Designing an antibody Fv against a Paenibacillus DUF2573 protein

The starting design is an antibody Fv set against a largely helical surface of a DUF2573 domain-containing protein from Paenibacillus. The structures and outcomes here are all computed, with no binding experiment behind them.

Target sequence: MTDNLSASFDALLEKYADLLTGHTDTATVEKVKMWALYNHMHKTMPNLTRHWNNANPEGKAAVRALFEEIKQMNEAHRANEGDEQ

Starting design: VH: EVQLQESGPSLVKPSQTLSLTCSVTGDSITNNYWSWIRKFPGNKLEYMGYIDEDGDTIYHPSLKSRISITRDTSKNQHYLQLSSVTTEDTATYYCANGRLGYWGEGTLVTVSA VL: DIVLTQSPATLSVTPGDSVSLSCRASQSVDISLHWYQQKSHESPRLLIKYATYSMSGIPSRFSGSGSGTDFTLSINSVETEDFGMYFCQQSRSAIYTFGGGTKLEIK

A model of the two together, with the target as the first chain:
């Protein structure tokens, strides 16, 4: 993987996090990456994520907290967009 | 509206098992995760753990050897058991939903000889 | 455990005063910090979730701010029904922890 692709993809992820949550700080971008990847894995390979959840209750709890946090940021961001209109 | 109500004995002897019931109305307990919290004399709150929609549990590490949270979906109830209690377990015990937005009234449990 | 330190322990005020309550975390909790009020003989009531988001029905005089390790609950023009205990709680870890509380009392 070249540095050019990595840098341009990082910029894409930053924009994605911005549009989704209204935030572009590194911690939020990392949360959005994990959220998106887990969501994709669960959609395409649900037996993998269910097996991981069963073997890793603390990991399951951490993913729940992540999804709830992203949902809260998205809802707040959408409300602020309405206010700007 | 989701409502929660704790029930169980108010007095437990040392070395016995404390057993409490949380009755939930206004939602099915399979639609959320459900927490137990206790408040010690002196206003210290301790999160004890939860049971989730799949019946999986997470417990505070200091309680893990003594705590059990279970449920009965047909009665829409979940339960707290805390074994080998001492006077240090005297507290007001609350049940709540997982995000702690809805709390029961709380029940004082005194551990005394 | 993530330790939450609340200050001051007690805050004595006259109705109409504006106050700020502090909660500091031993490590970053990002925005996963929540504020509760507990009046005498009542269960805790969630006021503010995720640092700044007021729950439905909470008076506008309550507001939250902060992120990371330093968080503030502000009460603009305290009313008599506001006296009681205030707790912060983090949900960054699967095992939630609470601060030691701030007692808001009449002067």
């Amino acid at each position: 993987m070249t540095d050019n692709l990595s840098a341009s993809f990082d910029a894409l992820l930053e924009k994605y996090a911005d549009l989704l949550t209204g935030h572009t700080d590194t911690a939020t971008v990392e949360k959005v990456k994990m959220w998106a990847l887990y969501n994709h894995m669960h959609k395409t390979m649900p037996n993998l994520t269910r097996h991981w959840n069963n073997a890793n209750p603390e990991g399951k709890a951490a993913v729940r907290a992540l999804f709830e946090e992203i949902k809260q940021m998205n809802e707040a961001h959408r409300a602020n967009e309405g206010d700007e209109q | 509206e989701v409502q929660l109500q704790e029930s169980g004995p108010s007095l437990v002897k040392p070395s016995q098992t404390l057993s409490l019931t949380c009755s939930v109305t206004g939602d099915s307990i399979t639609n959320n995760y459900w927490s137990w919290i206790r408040k010690f004399p002196g206003n210290k709150l301790e999160y004890m753990g939860y049971i989730d929609e799949d019946g999986d549990t997470i417990y505070h590490p200091s309680l893990k050897s003594r705590i059990s949270i279970t449920r009965d979906t047909s009665k829409n109830q979940h339960y707290l058991q805390l074994s080998s209690v001492t006077t240090e377990d005297t507290a007001t015990y609350y049940c709540a939903n997982g995000r702690l937005g809805y709390w029961g009234e709380g029940t004082l449990v005194t551990v005394s000889a | 455990d993530i330790v939450l330190t609340q200050s001051p322990a007690t805050l004595s005020v006259t109705p109409g005063d504006s106050v700020s309550l502090s909660c500091r975390a031993s490590q970053s909790v990002d925005i996963s910090l929540h504020w509760y009020q507990q009046k005498s003989h009542e269960s805790p009531r969630l006021l503010i979730k995720y640092a700044t988001y007021s729950m439905s029905g909470i008076p506008s005089r309550f507001s939250g701010s902060g992120s990371g390790t330093d968080f503030t609950l502000s009460i603009n023009s305290v009313e008599t029904e506001d006296f009681g205990m205030y707790f912060c709680q983090q949900s960054r870890s699967a095992i939630y922890t609470f601060g030691g509380g701030t007692k808001l009392e009449i002067k």

H: and L: mark the antibody's heavy and light chains, and residues without a prefix belong to the target. Numbering runs sequentially along each chain, not by an antibody scheme.

At the outset, CDR-H2 brings acidic side chains to a basic patch: H:Asp52, H:Asp54 and H:Asp56 form salt bridges with Lys60, and H:Glu53 pairs with Arg64. H:Ile58 rests on Pro57, Glu58 and Ala61. H:Tyr33 lies against Arg64 and hydrogen-bonds to Glu68, which H:Arg99 also touches.

On the light chain, L:Ile31, L:Tyr50 and L:Tyr53 cover Glu69, Gln72, Met73 and Ala76, and L:Lys49 hydrogen-bonds to Gln72. L:Asp30 pairs with Lys31 but sits near the like-charged Glu69, while L:Arg92 is close to the equally positive Lys31. Each mutant is compared with the baseline, the best design up to that point.

1. L:Lys49Arg leaves predicted binding about the same. This framework lysine hydrogen-bonds to Gln72, whereas arginine simply rests against it. Elsewhere, H:Arg99 gains a hydrogen bond to Gln72 and a salt bridge with Glu75, and H:Tyr33 loses its bond to Glu68. The changes may roughly cancel, and lysine stays.

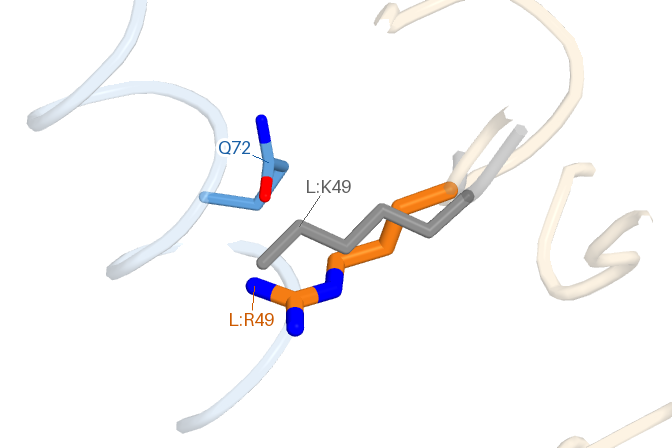
L:Lys49Arg beside target Gln72, with the old side chain in gray, the new one in orange and the target in blue. Each close-up shows one of several predicted models, with close polar atoms joined by dashes; the text goes by what most predictions agree on, which may be fewer bonds.

2. H:Thr57Tyr makes no real difference to the calculation. Although the position lies in CDR-H2, neither threonine nor tyrosine keeps a steady contact with the target. The added ring apparently has nothing to lean on, so the baseline stands.

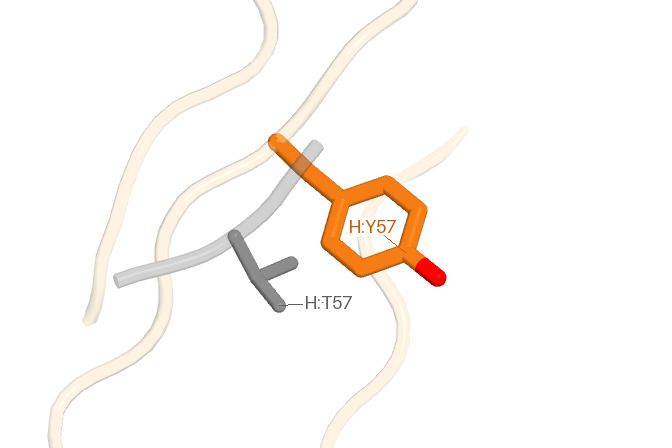
H:Thr57Tyr, with no target residue near enough to be drawn.

3. H:Asp52Glu is disfavored by the calculation. The CDR-H2 aspartate forms a salt bridge with Lys60, but with glutamate the complex cannot be placed reliably. The charge is unchanged and the side chain is just one methylene longer, which suggests that the position of the carboxylate matters. Aspartate is kept.

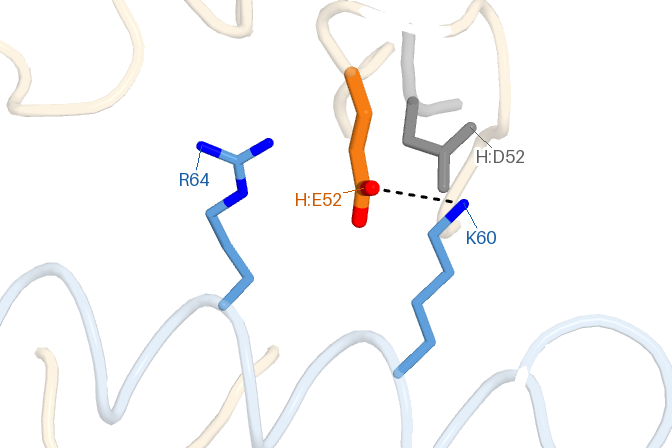
H:Asp52Glu with target Lys60 and Arg64.

4. With L:Tyr53Leu, predicted binding is weaker. The CDR-L2 tyrosine lies across Gln72 and Ala76, and the leucine mutant has no dependable pose from which to read new contacts. A flat ring may cover this stretch of helix better than a branched side chain does. Tyrosine remains.

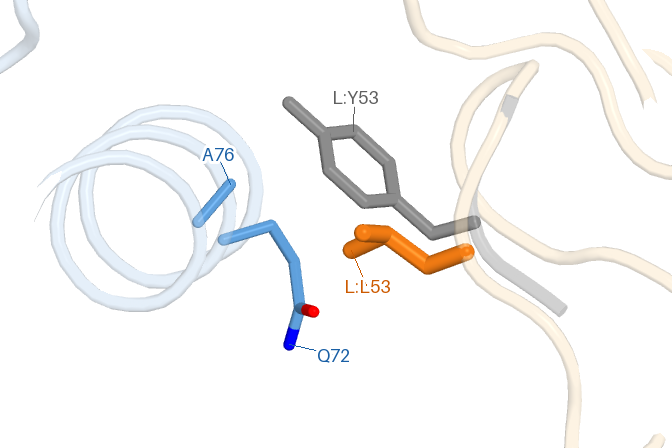
L:Tyr53Leu with target Gln72 and Ala76.

5. H:Arg99Pro and H:Gly101Asn together come out about level with the baseline. In CDR-H3, proline only grazes Glu68, where arginine packed, and position 101 has no steady contact either way. L:Tyr53 picks up a hydrogen bond to His23, while the H:Tyr33 bond to Glu68 and the H:Ile58 contact with Pro57 disappear. The arginine seems dispensable, at least in this pairing, but neither mutation is adopted.

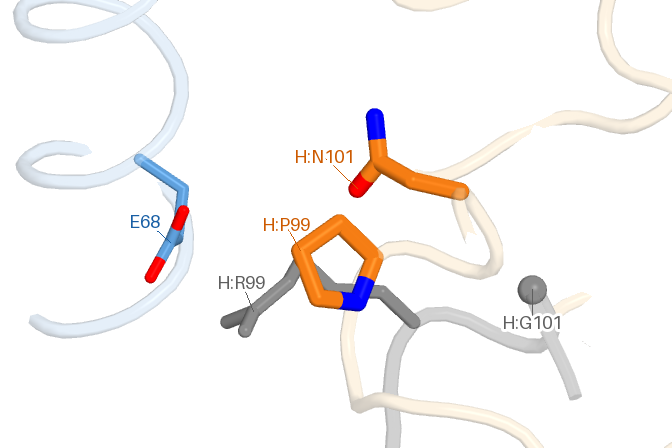
H:Arg99Pro and H:Gly101Asn with target Glu68.

6. L:Arg92His yields neither a predicted gain nor a loss. The CDR-L3 arginine puts a positive charge near Lys31, and the mostly neutral histidine instead brushes Ala65. Removing a likely repulsion is evidently not enough here, and the baseline is unchanged.

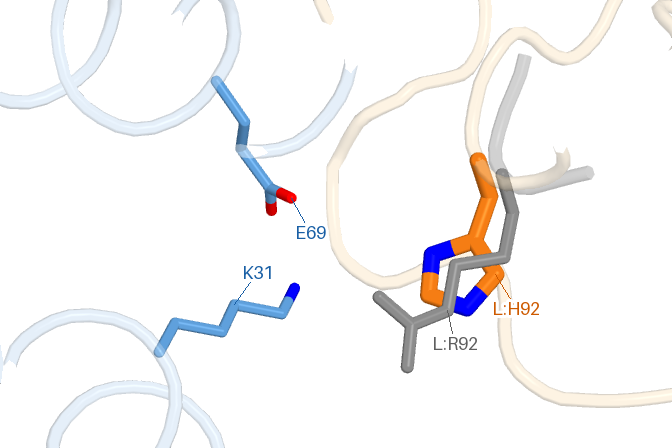
L:Arg92His with target Lys31 and Glu69.

7. For L:Ala94Trp, the prediction hardly moves. This CDR-L3 alanine just reaches Ala61, while tryptophan packs against both Glu58 and Ala61. The extra contact brings no clear benefit, perhaps because a charged glutamate is an indifferent partner for a large hydrophobic ring. Alanine stays.

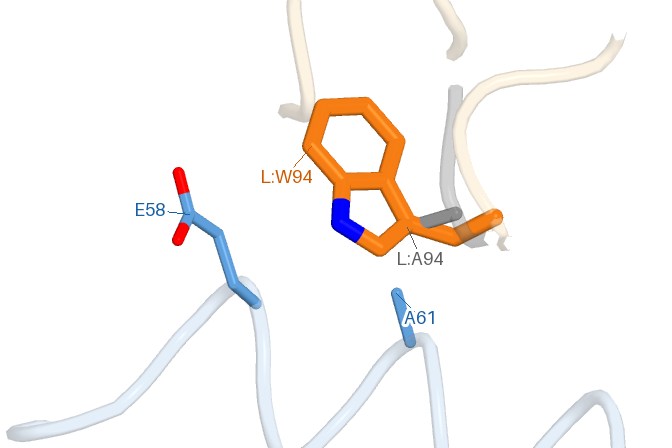
L:Ala94Trp with target Glu58 and Ala61.

8. H:Asp52Thr is a predicted loss. Threonine is short and polar but cannot replace the salt bridge to Lys60, and no trustworthy pose emerges. Taken with the glutamate mutant, this suggests that the site needs both the charge and the length of aspartate, which is retained.

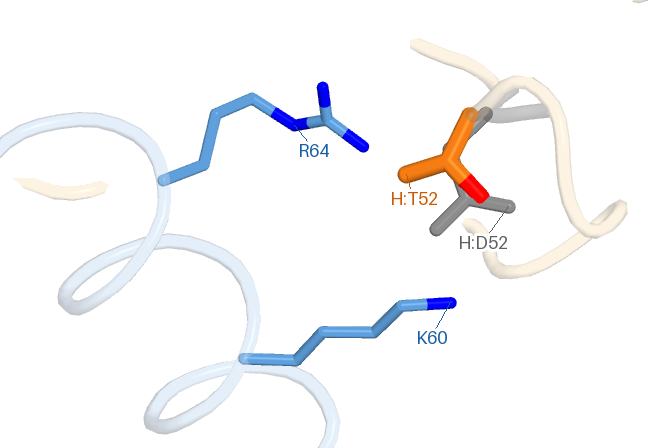
H:Asp52Thr, laid onto the baseline's pose, with target Lys60 and Arg64.

9. The calculation disfavors H:Tyr50Phe combined with H:Asp52Ala. The first mutation removes a hydroxyl from a CDR-H2 residue that only skims Ala61, and the second removes a carboxylate paired with Lys60. The mutant's placement is uncertain. The other results at position 52 make alanine the likelier cause, though the two effects cannot be separated. Both are dropped.

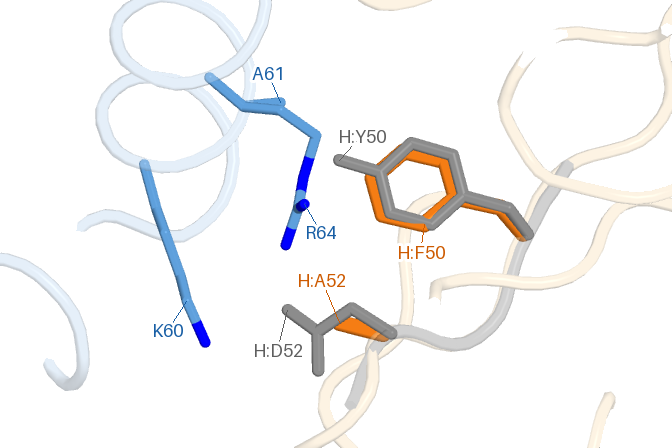
H:Asp52Ala and H:Tyr50Phe, laid onto the baseline's pose, with target Lys60, Ala61 and Arg64.

10. H:Arg99Pro together with L:Tyr50Leu gives a predicted gain and becomes the baseline. Proline gives up the arginine's contact with Glu68, while leucine in CDR-L2 packs on Glu69 and Gln72 as tyrosine did. The pose shifts: H:Leu100 now meets Glu68, and both L:Ser93 and the backbone of L:Ala94 hydrogen-bond to Glu58. L:Arg92 leaves the vicinity of Lys31, H:Asp54 loses its bridge to Lys60, and H:Ile58 comes off Pro57. The smaller side chains may let the Fv settle more comfortably, but neither is tested alone, so the credit belongs to the pair.

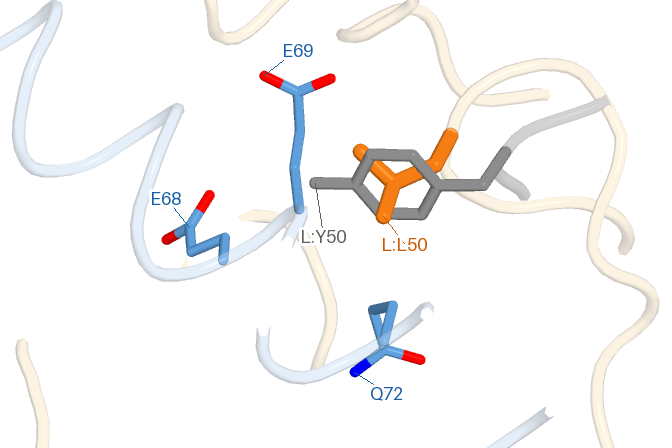
L:Tyr50Leu with target Glu68, Glu69 and Gln72.

11. H:Tyr50Asp makes predicted binding far stronger and is carried forward. In the shifted pose, tyrosine makes only glancing contact with Arg64, whereas aspartate forms a salt bridge with it. H:Asp54 also gains a hydrogen bond to His42 and H:Ile58 packs on Lys60, although L:Asp30 loses its bridge to Lys31. The likely source of the gain is that an underused ring gives way to a charge that complements the basic patch.

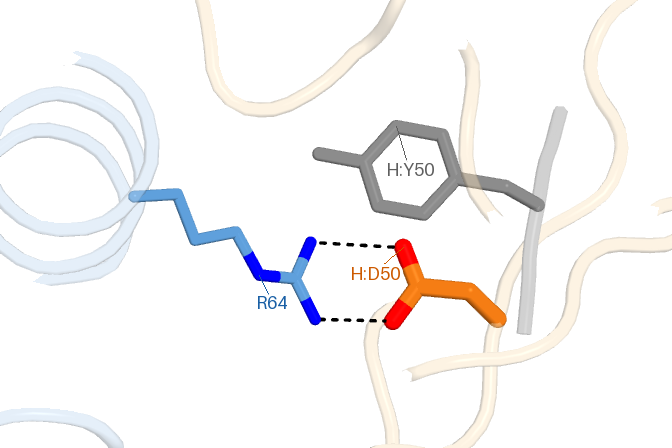
H:Tyr50Asp with target Arg64.

12. L:Arg92Gly is favored by the calculation and joins the baseline. By now the arginine only brushes Glu58, Ala61 and Ala62. Glycine makes no steady contact, and the H:Asp54 bond to His42 is lost, so the contacts do not explain the gain. Less bulk or a more flexible backbone may help CDR-L3 fit, which histidine would have done little to provide in the earlier pose.

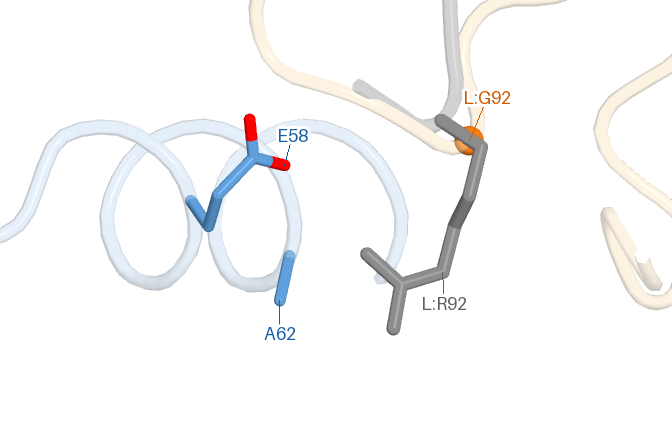
L:Arg92Gly with target Glu58 and Ala62.

13. Predicted binding is essentially unchanged by H:Asn32Asp. This CDR-H1 position has no lasting contact with the target as either residue. Extra negative charge seems to do little without a partner in reach, and asparagine is kept.

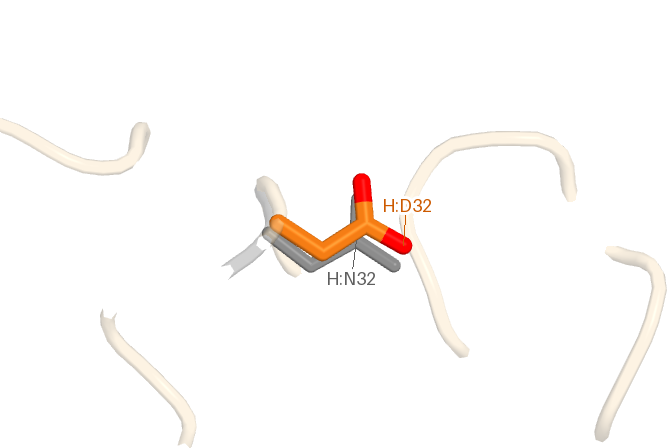
H:Asn32Asp, with no target residue close enough to be shown.

14. L:Met55Glu brings a predicted loss. Neither side chain at this CDR-L2 position touches the target steadily, so direct contacts offer no explanation. The new charge might disturb local packing or be unwelcome near the target's acidic side. Methionine stays.

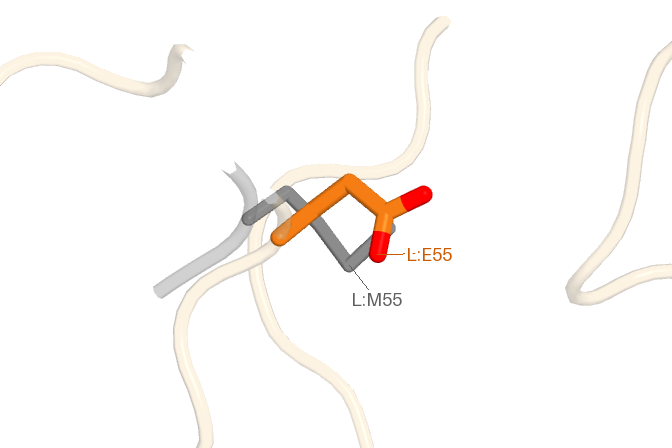
L:Met55Glu, with no target residue within drawing range.

15. L:Ala94Gln weakens predicted binding. Alanine packs on Pro57 and Glu58 and hydrogen-bonds to Glu58 through its backbone, while glutamine keeps only the Pro57 contact. H:Asp52 also stops packing on Lys60. A new H:Asp54 bond to His42, L:Lys49 packing on Gln72 and the separation of L:Asp30 from Glu69 do not make up the difference. Losing the backbone bond is a plausible cause, and tryptophan was tolerated here before that bond had formed. Alanine is retained.

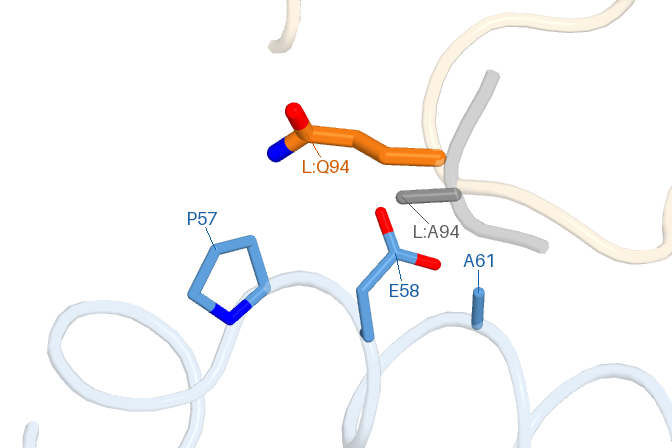
L:Ala94Gln with target Pro57, Glu58 and Ala61.

The best design is mutant 12, which carries H:Tyr50Asp, H:Arg99Pro, L:Tyr50Leu and L:Arg92Gly. Its predicted binding is far stronger than that of the starting design, and its interface is modelled with confidence.

Final design: VH: EVQLQESGPSLVKPSQTLSLTCSVTGDSITNNYWSWIRKFPGNKLEYMGDIDEDGDTIYHPSLKSRISITRDTSKNQHYLQLSSVTTEDTATYYCANGPLGYWGEGTLVTVSA VL: DIVLTQSPATLSVTPGDSVSLSCRASQSVDISLHWYQQKSHESPRLLIKLATYSMSGIPSRFSGSGSGTDFTLSINSVETEDFGMYFCQQSGSAIYTFGGGTKLEIK

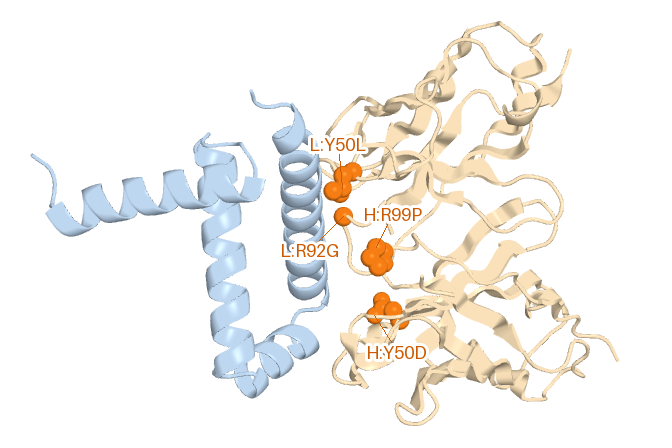
The final complex, with the target in pale blue, the binder in pale orange and the side chains that differ from the start as orange spheres.

Above all, the predictions favor well-placed aspartates in CDR-H2 facing the target's basic patch. In the final model, H:Asp50 pairs with Arg64, H:Asp52 with Lys60, and H:Asp54 and H:Asp56 with Arg50. H:Tyr33 and H:Ile58 add packing against Arg64 and Lys60.

Along the rest of the helix, the models favor mostly uncharged cover: L:Leu50 and the aromatic L:Tyr53 on Gln72, L:Ile31 on Glu69, and H:Pro99 on Glu68, which also pairs with L:Lys49. In CDR-L3 they favor small residues, with glycine at L:92 and with L:Ser93 and the L:Ala94 backbone bonding to Glu58.

The calculations argue against replacing H:Asp52, even with glutamate, and against leucine at L:53, glutamate at L:55 and, in the final pose, glutamine at L:94. Bulk or charge added where the target is out of reach brings no predicted benefit.